# Editing a minibinder against a putative HTH-type transcriptional regulator

The target was a putative HTH-type transcriptional regulator from Burkholderiaceae.

Target sequence: MTATLLQETCDRLIGQAKTSVGVSGEVYQVLLRKPGEFPDMEVVADALSMRSRALRRRLESEGTSFVAIVDDVRCSLATEYLKTTRMSTKDIAMLLGFSDPANFRRALKRWTAKGPGELRR

Starting binder: ELEAIIGLHPKIVILARLMKRASGGLSRKLRKAKKKHRSSFDEYKSLADKISPKESKRYADRVLSLAADFLEIAAKELEEMAAAQ

This is the structural model for those sequences.
Amino acid sequence: MTATLLQETCDRLIGQAKTSVGVSGEVYQVLLRKPGEFPDMEVVADALSMRSRALRRRLESEGTSFVAIVDDVRCSLATEYLKTTRMSTKDIAMLLGFSDPANFRRALKRWTAKGPGELRR
Amino acid sequence: ELEAIIGLHPKIVILARLMKRASGGLSRKLRKAKKKHRSSFDEYKSLADKISPKESKRYADRVLSLAADFLEIAAKELEEMAAAQ
Repeated sequence: MTATLLQETCDRLIGQAKTSVGVSGEVYQVLLRKPGEFPDMEVVADALSMRSRALRRRLESEGTSFVAIVDDVRCSLATEYLKTTRMSTKDIAMLLGFSDPANFRRALKRWTAKGPGELRR
Repeated sequence: ELEAIIGLHPKIVILARLMKRASGGLSRKLRKAKKKHRSSFDEYKSLADKISPKESKRYADRVLSLAADFLEIAAKELEEMAAAQ
């Protein structure tokens, strides 16, 4: 029983849970496989054998968007990393695919109305 | 090892949320397993800076064991949902 094996199992199960709800689940699965490599919509669409426009329309019909899914994944992971580790804000930002810590702090404030220090409490 | 546990916990939360939406609620077994895992995770987090590396590994192993229990139940229930379609 290894942490890596359990993470891979969880990623697979998340994808299975999402595919019963349409293409949103497939996008979640792609993004969760390597959190620090948040590919743009064209890359994800290609991985799913779809044109970007078709992917966008399918996500819209499901009541979401590519950006919303990326934000949900990043927000969930950021919150848990801040609560559960001593990783610096810079290291968390890099892990989550942000180009610099300032952009990460702005996104975090937008998502939670809190800064990193407030979430670590 | 710590990094892997940190990465695993949010994924379990996400999976539980998705399964709750898919079936209108969590089964009793899944809810109990989720609670056990969360309690072990909270305990490990509260003690990680206060105990020896050897003790820390024991708590970490318990967190992983309870995560595995949750995932086993989740996998079975997802298979059952797929078979019912």

All structures were predicted, and every judgment about binding was computed from them rather than measured.

## Round 1: L8S + H9R

Binder Leu8 and His9, in helix 1, became serine and arginine. The starting design served as the reference (the best design so far), but it had no reliable placement on the target, so neither residue had assignable contacts.

The pair was predicted to be deleterious and was dropped. The variant could not be placed reliably either, leaving no contacts to explain the result.

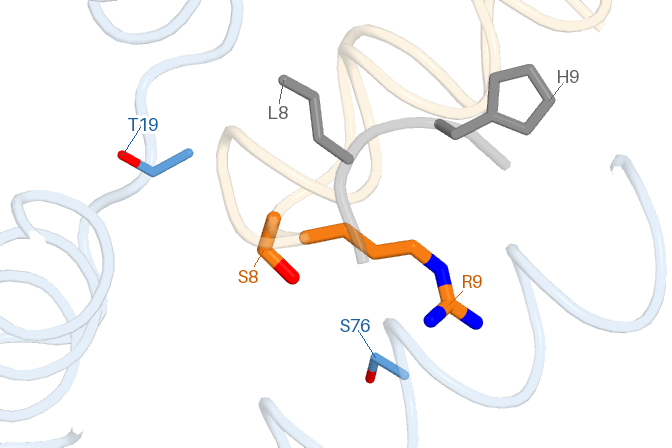
L8S + H9R near target Thr19 and Ser76, with the old binder overlaid on the new pose, old side chains gray, new ones orange and target residues blue. These views use one predicted model apiece and draw its polar contacts as dashes; the description keeps to bonds found in a majority of the models.

## Round 2: I6Q + L78I

Glutamine replaced binder Ile6 in helix 1, and isoleucine replaced Leu78 in helix 3. Neither original residue had known partners.

The predicted effect was neutral, and the reference stayed. With the docking still uncertain, this said little about what either position would tolerate in a formed interface.

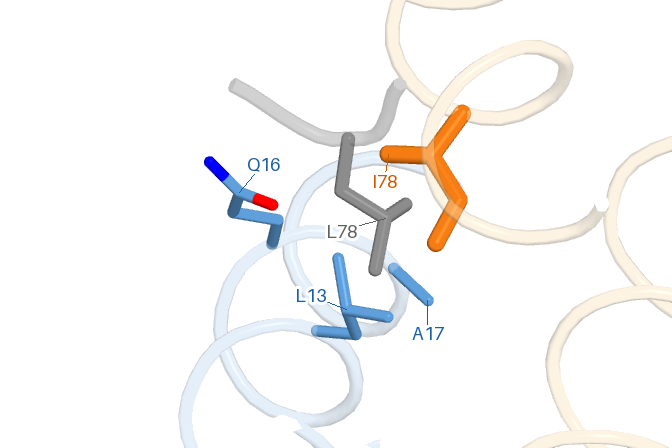
L78I beside target Leu13, Gln16 and Ala17.

## Round 3: I14R + L71E

Two hydrophobic binder residues without established contacts, Ile14 in helix 1 and Leu71 in helix 3, received charged side chains.

This change was predicted to be deleterious and was discarded. No dependable binding mode emerged, so any cost of losing nonpolar surface remained conjecture.

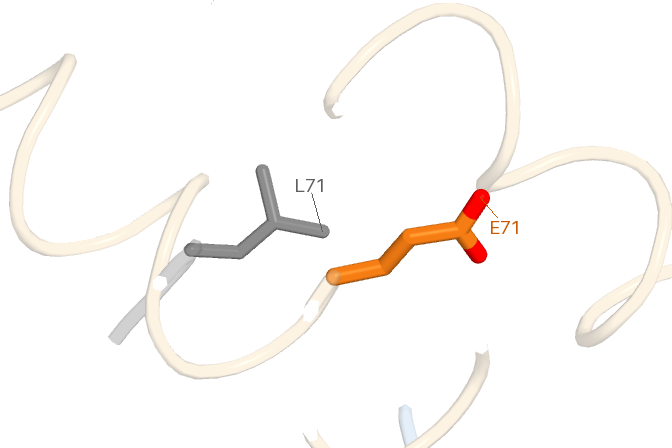
L71E, with the old binder overlaid on the new pose and no target residue near enough to draw.

## Round 4: G7V + P10N

In binder helix 1, Gly7 became valine and Pro10 became asparagine. Neither had a defined target partner.

The edits were predicted to be strongly beneficial, and the variant became the reference. The binder now had a credible pose: its Val7 lay against target Gln7, Arg33 and Pro35, while its Asn10 met target Leu77 and hydrogen-bonded to Tyr81. Glycine is flexible and proline lacks a backbone hydrogen-bond donor, so replacing them plausibly steadied the helix while adding contacts. Their separate contributions were unknown.

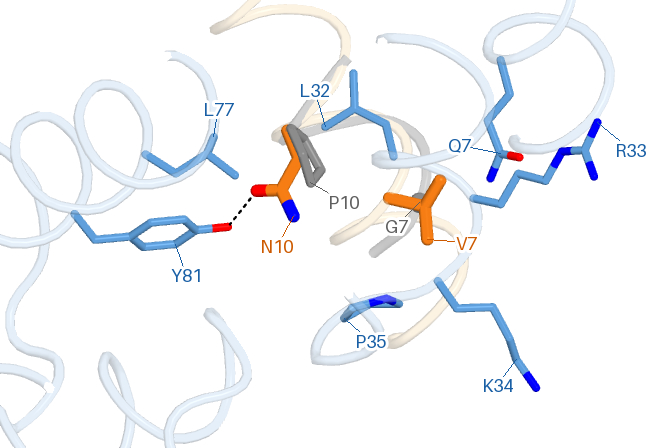
G7V + P10N near target Gln7, Arg33, Pro35, Leu77 and Tyr81, with the old binder overlaid on the new pose.

## Round 5: N10D + S46D

Aspartate replaced both binder Asn10, which touched target Leu77 and Tyr81, and binder Ser46, a helix 2 residue with no persistent contact.

Predicted to be strongly deleterious, the pair was rejected. Binder Asp10 still hydrogen-bonded to target Tyr81, and binder Asp46 formed a salt bridge with target Arg86. However, position 10 lost target Leu77, and binder Glu3, Ile6 and Val7 all lost target Pro35. A charge in these largely nonpolar surroundings may have cost more than the salt bridge returned.

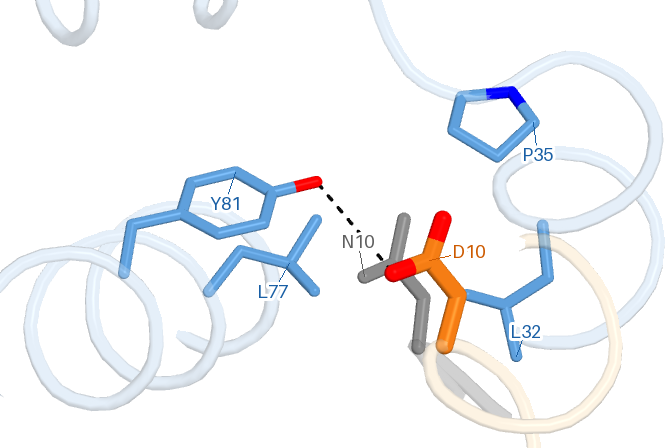
N10D among target Leu32, Pro35, Leu77 and Tyr81.

## Round 6: R21L + L64A

Binder Arg21 in helix 1, salt-bridged to target Asp72, became leucine. Binder Leu64 in helix 3, resting on target Ala3 and Leu6, became alanine.

The prediction was strongly deleterious, so the reference held. Binder Leu21 found target Tyr28, but binder Ala64 only grazed target Met1 and Leu6. The pose shifted, and helix 1 lost its packing against target Pro35. Removing a charge pair and a hydrophobic support together probably loosened the arrangement.

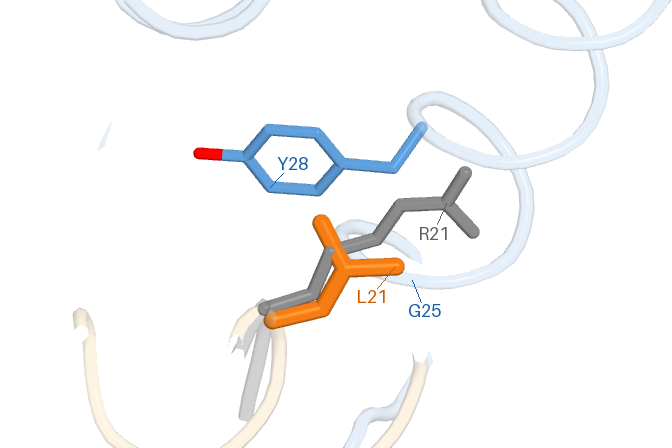
R21L near target Gly25 and Tyr28, with the old binder overlaid on the new pose.

## Round 7: N10Q + S65R

Binder Asn10, the partner of target Leu77 and Tyr81, was lengthened to glutamine. Binder Ser65 in helix 3, which brushed target Met1, became arginine.

Together they were predicted to be strongly deleterious and were set aside. Neither new side chain held a lasting contact, and packing on target Pro35 disappeared again. Glutamine retains the amide, so its failure to engage suggested that length mattered at position 10.

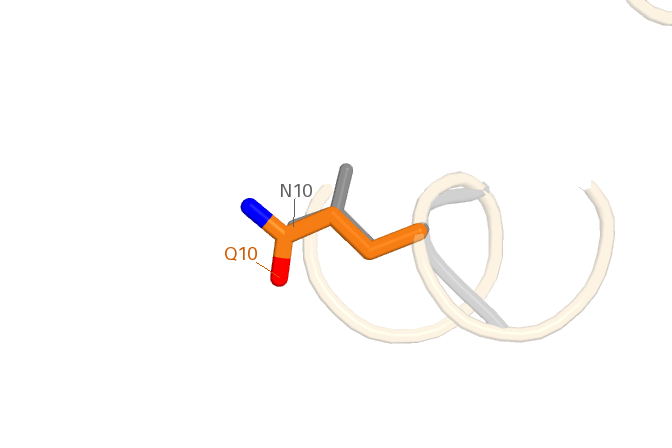
N10Q, with the old binder overlaid on the new pose and no target residue within drawing range.

## Round 8: K34Y + F41V

Both edits lay in binder helix 2, where Lys34 formed a salt bridge with target Glu80 and binder Phe41 leaned on target Tyr81.

The combination was predicted to be strongly deleterious and was not kept. Binder Tyr34 scarcely reached target Glu80, which paired with binder Arg38 instead, and binder Val41 made no stable contact. Valine was probably too short to replace the aromatic ring, although either edit could have contributed.

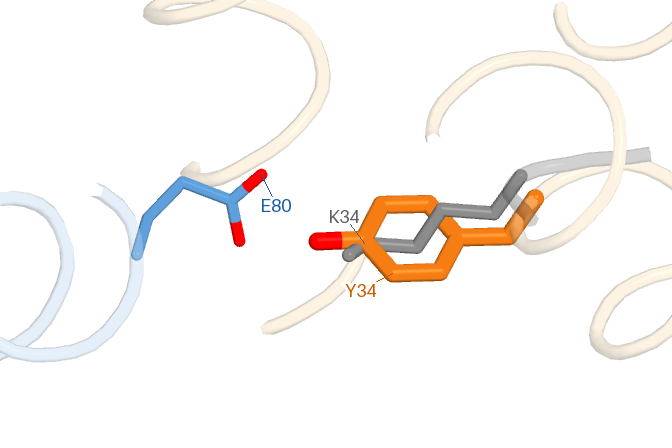
K34Y beside target Glu80.

## Round 9: N10W + L78G

Tryptophan replaced binder Asn10 at target Leu77 and Tyr81. Glycine replaced binder Leu78, which covered target Leu13 and Ala17.

The result was predicted to be strongly deleterious, leaving the reference unchanged. The binder could no longer be positioned with confidence. Crowding at position 10, lost packing at 78 and a less stable helix 3 were all possible causes.

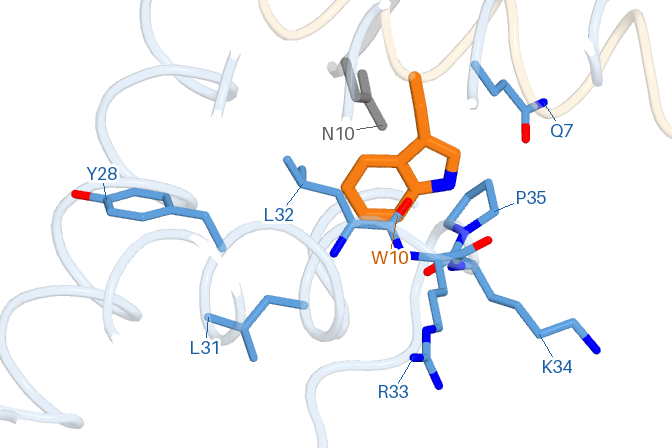
N10W overlaid on the earlier design's pose, near target Gln7, Tyr28, Leu32 and Pro35.

## Round 10: K11P + L15I

Binder Lys11 lay along target Gln7, Cys10 and Leu32 and formed a salt bridge with Asp11. Binder Leu15, a turn further along helix 1, contacted target Cys10, Leu13 and Ile14. They became proline and isoleucine.

These edits were predicted to be strongly deleterious and were abandoned. No trustworthy pose remained. Proline removed the charge and probably distorted the helix, though the branched isoleucine may also have fitted poorly.

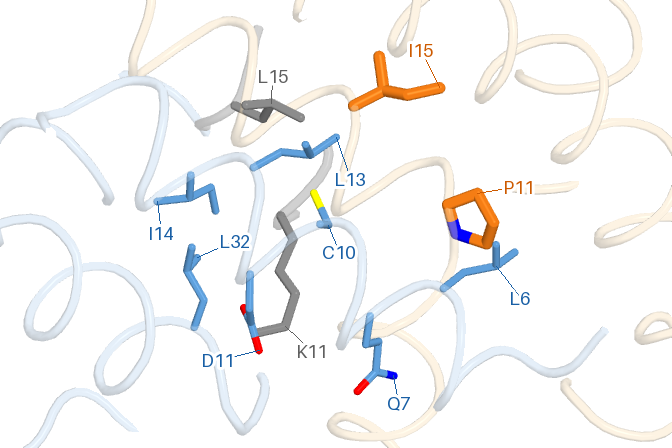
K11P + L15I overlaid on the earlier design's pose, near target Gln7, Cys10, Asp11, Leu13, Ile14 and Leu32.

## Round 11: N10W + S65V

Binder Asn10, next to target Leu77 and Tyr81, again became tryptophan. Binder Ser65, in glancing contact with target Met1, became valine.

A strongly deleterious effect was predicted, and neither edit was retained. Binder Trp10 packed against target Pro35, Leu77 and Tyr81 but lacked the hydrogen bond, while binder Val65 had no regular partner. Binder Glu3 and Ile6 lost target Pro35, and binder Val13 lost target Leu77. The large ring may have displaced its neighbours, at a cost that new polar contacts to target Glu80 did not offset.

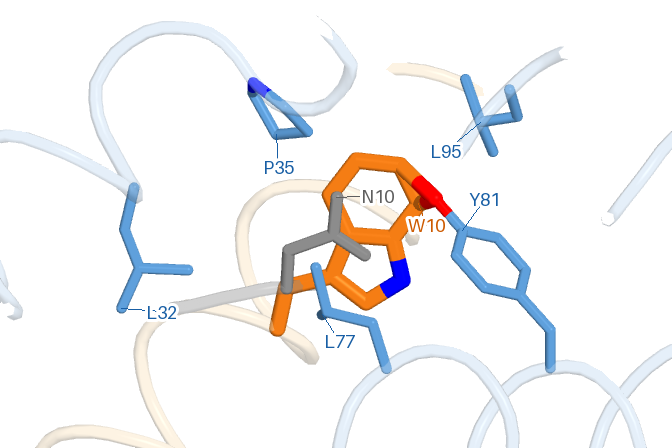
N10W among target Leu32, Pro35, Leu77, Tyr81 and Leu95.

## Round 12: K11R + L18F

Arginine replaced binder Lys11, the salt-bridge partner of target Asp11. Phenylalanine replaced binder Leu18, which reached from helix 1 to target Lys18 and Tyr28.

The pair was predicted to be strongly deleterious and was dropped. Yet binder Arg11 preserved lysine's contacts and added a hydrogen bond to the backbone of target Leu32, while binder Phe18 added target Ile14. The contacts did not explain the outcome: extra interactions did not guarantee better predicted binding.

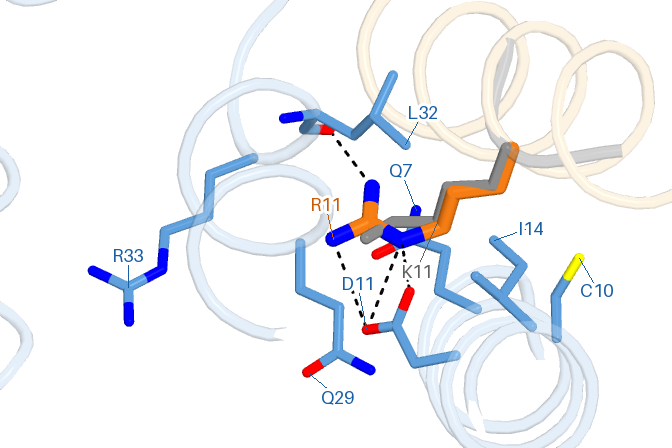
K11R among target Gln7, Cys10, Asp11 and Leu32.

## Round 13: I14L + L78Q

Binder Ile14, nestled against target Tyr28, Leu32 and Val73, became leucine. Binder Leu78, on target Leu13 and Ala17, became glutamine.

The reference stood, as the change was predicted to be deleterious. Binder Leu14 kept the same partners. Binder Gln78 touched target Leu13 and Gln16 and hydrogen-bonded to the Leu13 backbone, but lost Ala17. A polar amide may have suited this nonpolar patch less well, although the altered shape at position 14 could also have mattered.

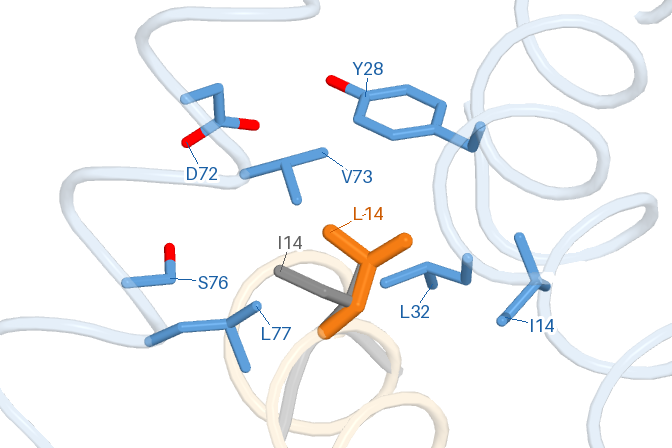
I14L near target Tyr28, Leu32, Val73 and Leu77.

## Round 14: L18F + K34Y

Aromatic residues replaced binder Leu18, which touched target Lys18 and Tyr28, and binder Lys34, which paired with target Glu80.

This combination was predicted to be beneficial and became the reference. Binder Phe18 extended its packing to target Ile14, and binder Tyr34 both lay against and hydrogen-bonded to target Glu80. Binder Phe41 gained target Thr85, while binder Ile14 lost target Tyr28. Broader coverage by the rings plausibly helped.

Each edit had earlier belonged to a losing pair. That cast suspicion on their former companions, K11R and F41V, without isolating either.

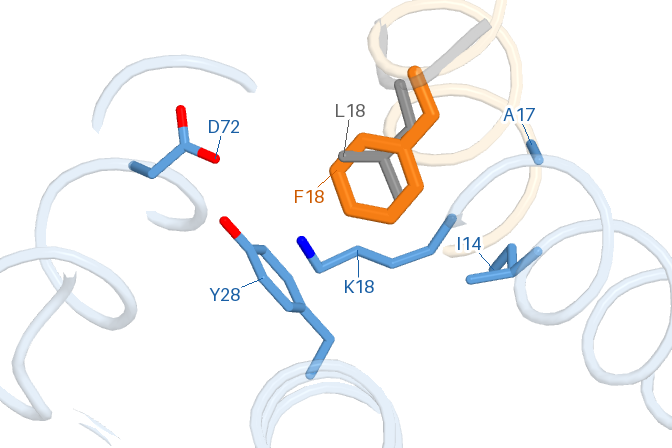
L18F among target Ile14, Ala17, Lys18, Tyr28 and Asp72.

## Round 15: V7G + N10P

Binder Val7, against target Gln7, Arg33 and Pro35, returned to glycine. Binder Asn10, against target Leu77 and Tyr81, returned to proline.

The reversal was predicted to be strongly deleterious and was rejected. The docking became uncertain again despite the two new aromatic residues, supporting the inference that the interface depended on a well-formed stretch of helix here.

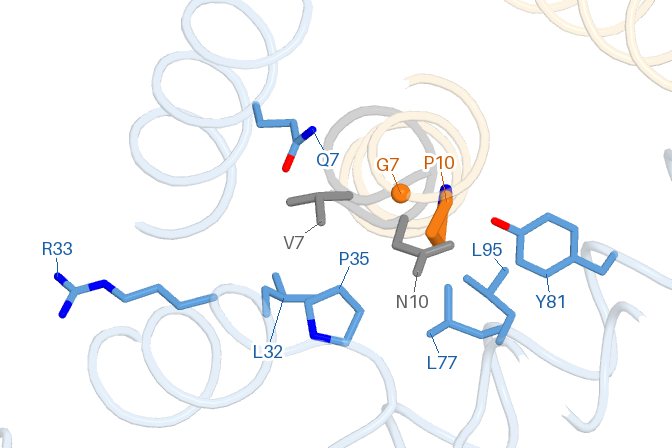
V7G + N10P near target Gln7, Arg33, Pro35, Leu77 and Tyr81.

## Round 16: E3K + L78V

Binder Glu3 in helix 1, resting on target Pro35, became lysine. Binder Leu78, over target Leu13 and Ala17, was shortened to valine.

The edits were predicted to be deleterious and went no further. Binder Lys3 only skimmed target Pro35, and binder Val78 kept target Leu13 but exchanged Ala17 for Gln16. Binder Leu71 also lost target Leu13, and binder Phe41 lost target Thr85. Thinner packing at several sites was a likely explanation.

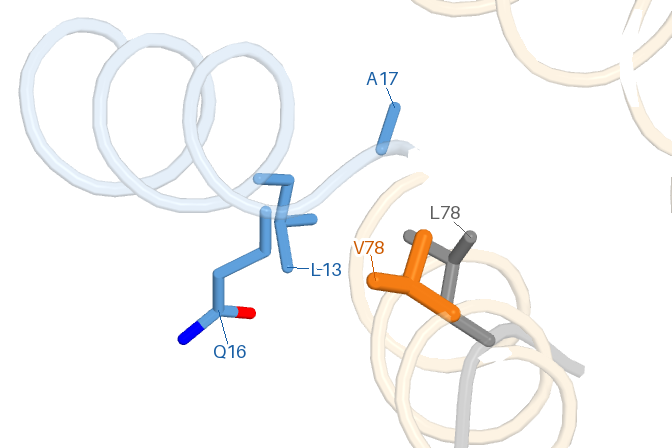
L78V beside target Leu13, Gln16 and Ala17.

## Round 17: A4E + A22Q

Two alanines in binder helix 1 became glutamate and glutamine. Ala4 had hydrogen-bonded through its backbone to target Gln7, whereas binder Ala22 had no consistent contact.

The pair was predicted to be beneficial and was adopted as the reference. Binder Glu4 kept the backbone bond. Binder Gln22 packed against target Lys18 and hydrogen-bonded to its backbone, while binder Phe18 traded target Lys18 for Ala17 and Ser20. Extending the interface along helix 1 may have helped, but a contribution from binder Glu4 could not be excluded.

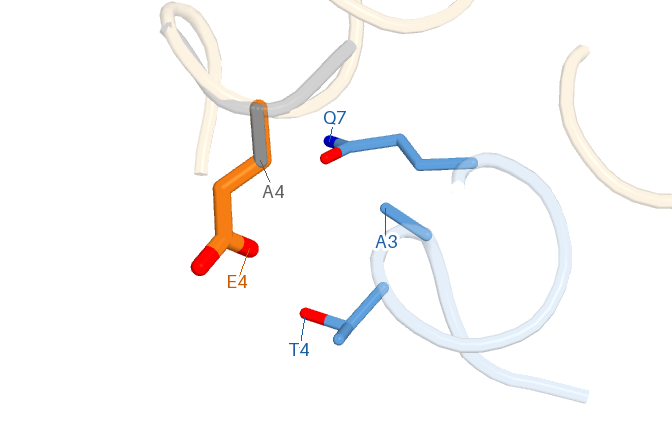
A4E near target Ala3, Thr4 and Gln7.

## The final design

The best design was that of round 17, carrying A4E + G7V + P10N + L18F + A22Q + K34Y. Together these edits were predicted to be strongly beneficial relative to the start, and the interface was modelled with confidence.

Final binder: ELEEIIVLHNKIVILARFMKRQSGGLSRKLRKAYKKHRSSFDEYKSLADKISPKESKRYADRVLSLAADFLEIAAKELEEMAAAQ

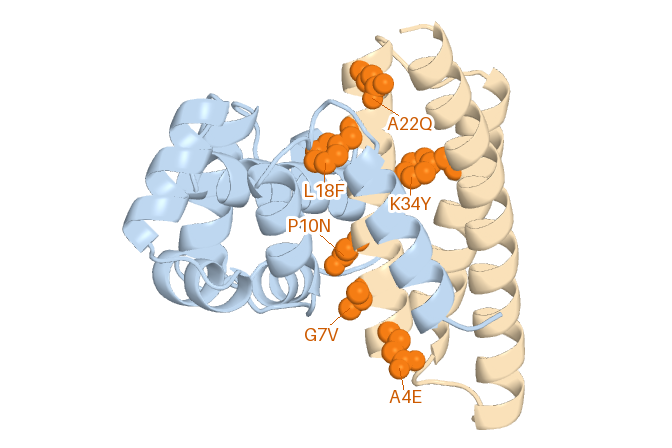
The whole final complex, with the target pale blue, the binder pale orange and side chains that differ from the start as orange spheres.

## What this target wanted from a binder

The predictions favored an unbroken helix 1 carrying most of the interface. Binder Val7 supplied a compact nonpolar group at target Pro35, and binder Asn10 a short, neutral amide at target Leu77 and Tyr81. Hydrophobic binder Ile14, Leu15 and Phe18 covered the surface around target Cys10, Ile14, Tyr28 and Leu32. Positive binder Lys11 and Arg21 matched target Asp11 and Asp72, and binder Gln22 reached the backbone of target Lys18.

The favored supports were aromatic residues at binder positions 34 and 41, facing target Glu80 and Tyr81, and leucines at binder positions 64, 71 and 78, along the target helix bearing Leu6 and Leu13.

The predictions disfavored variants with glycine or proline at the tested contact positions, a charged or larger residue at binder position 10, arginine at 11, leucine at 21, smaller side chains at 41, 64 or 78, or glutamine at 78. Because edits always came in pairs, each single-position preference remained an inference. New polar contacts generally did not make up for lost packing, especially around target Pro35.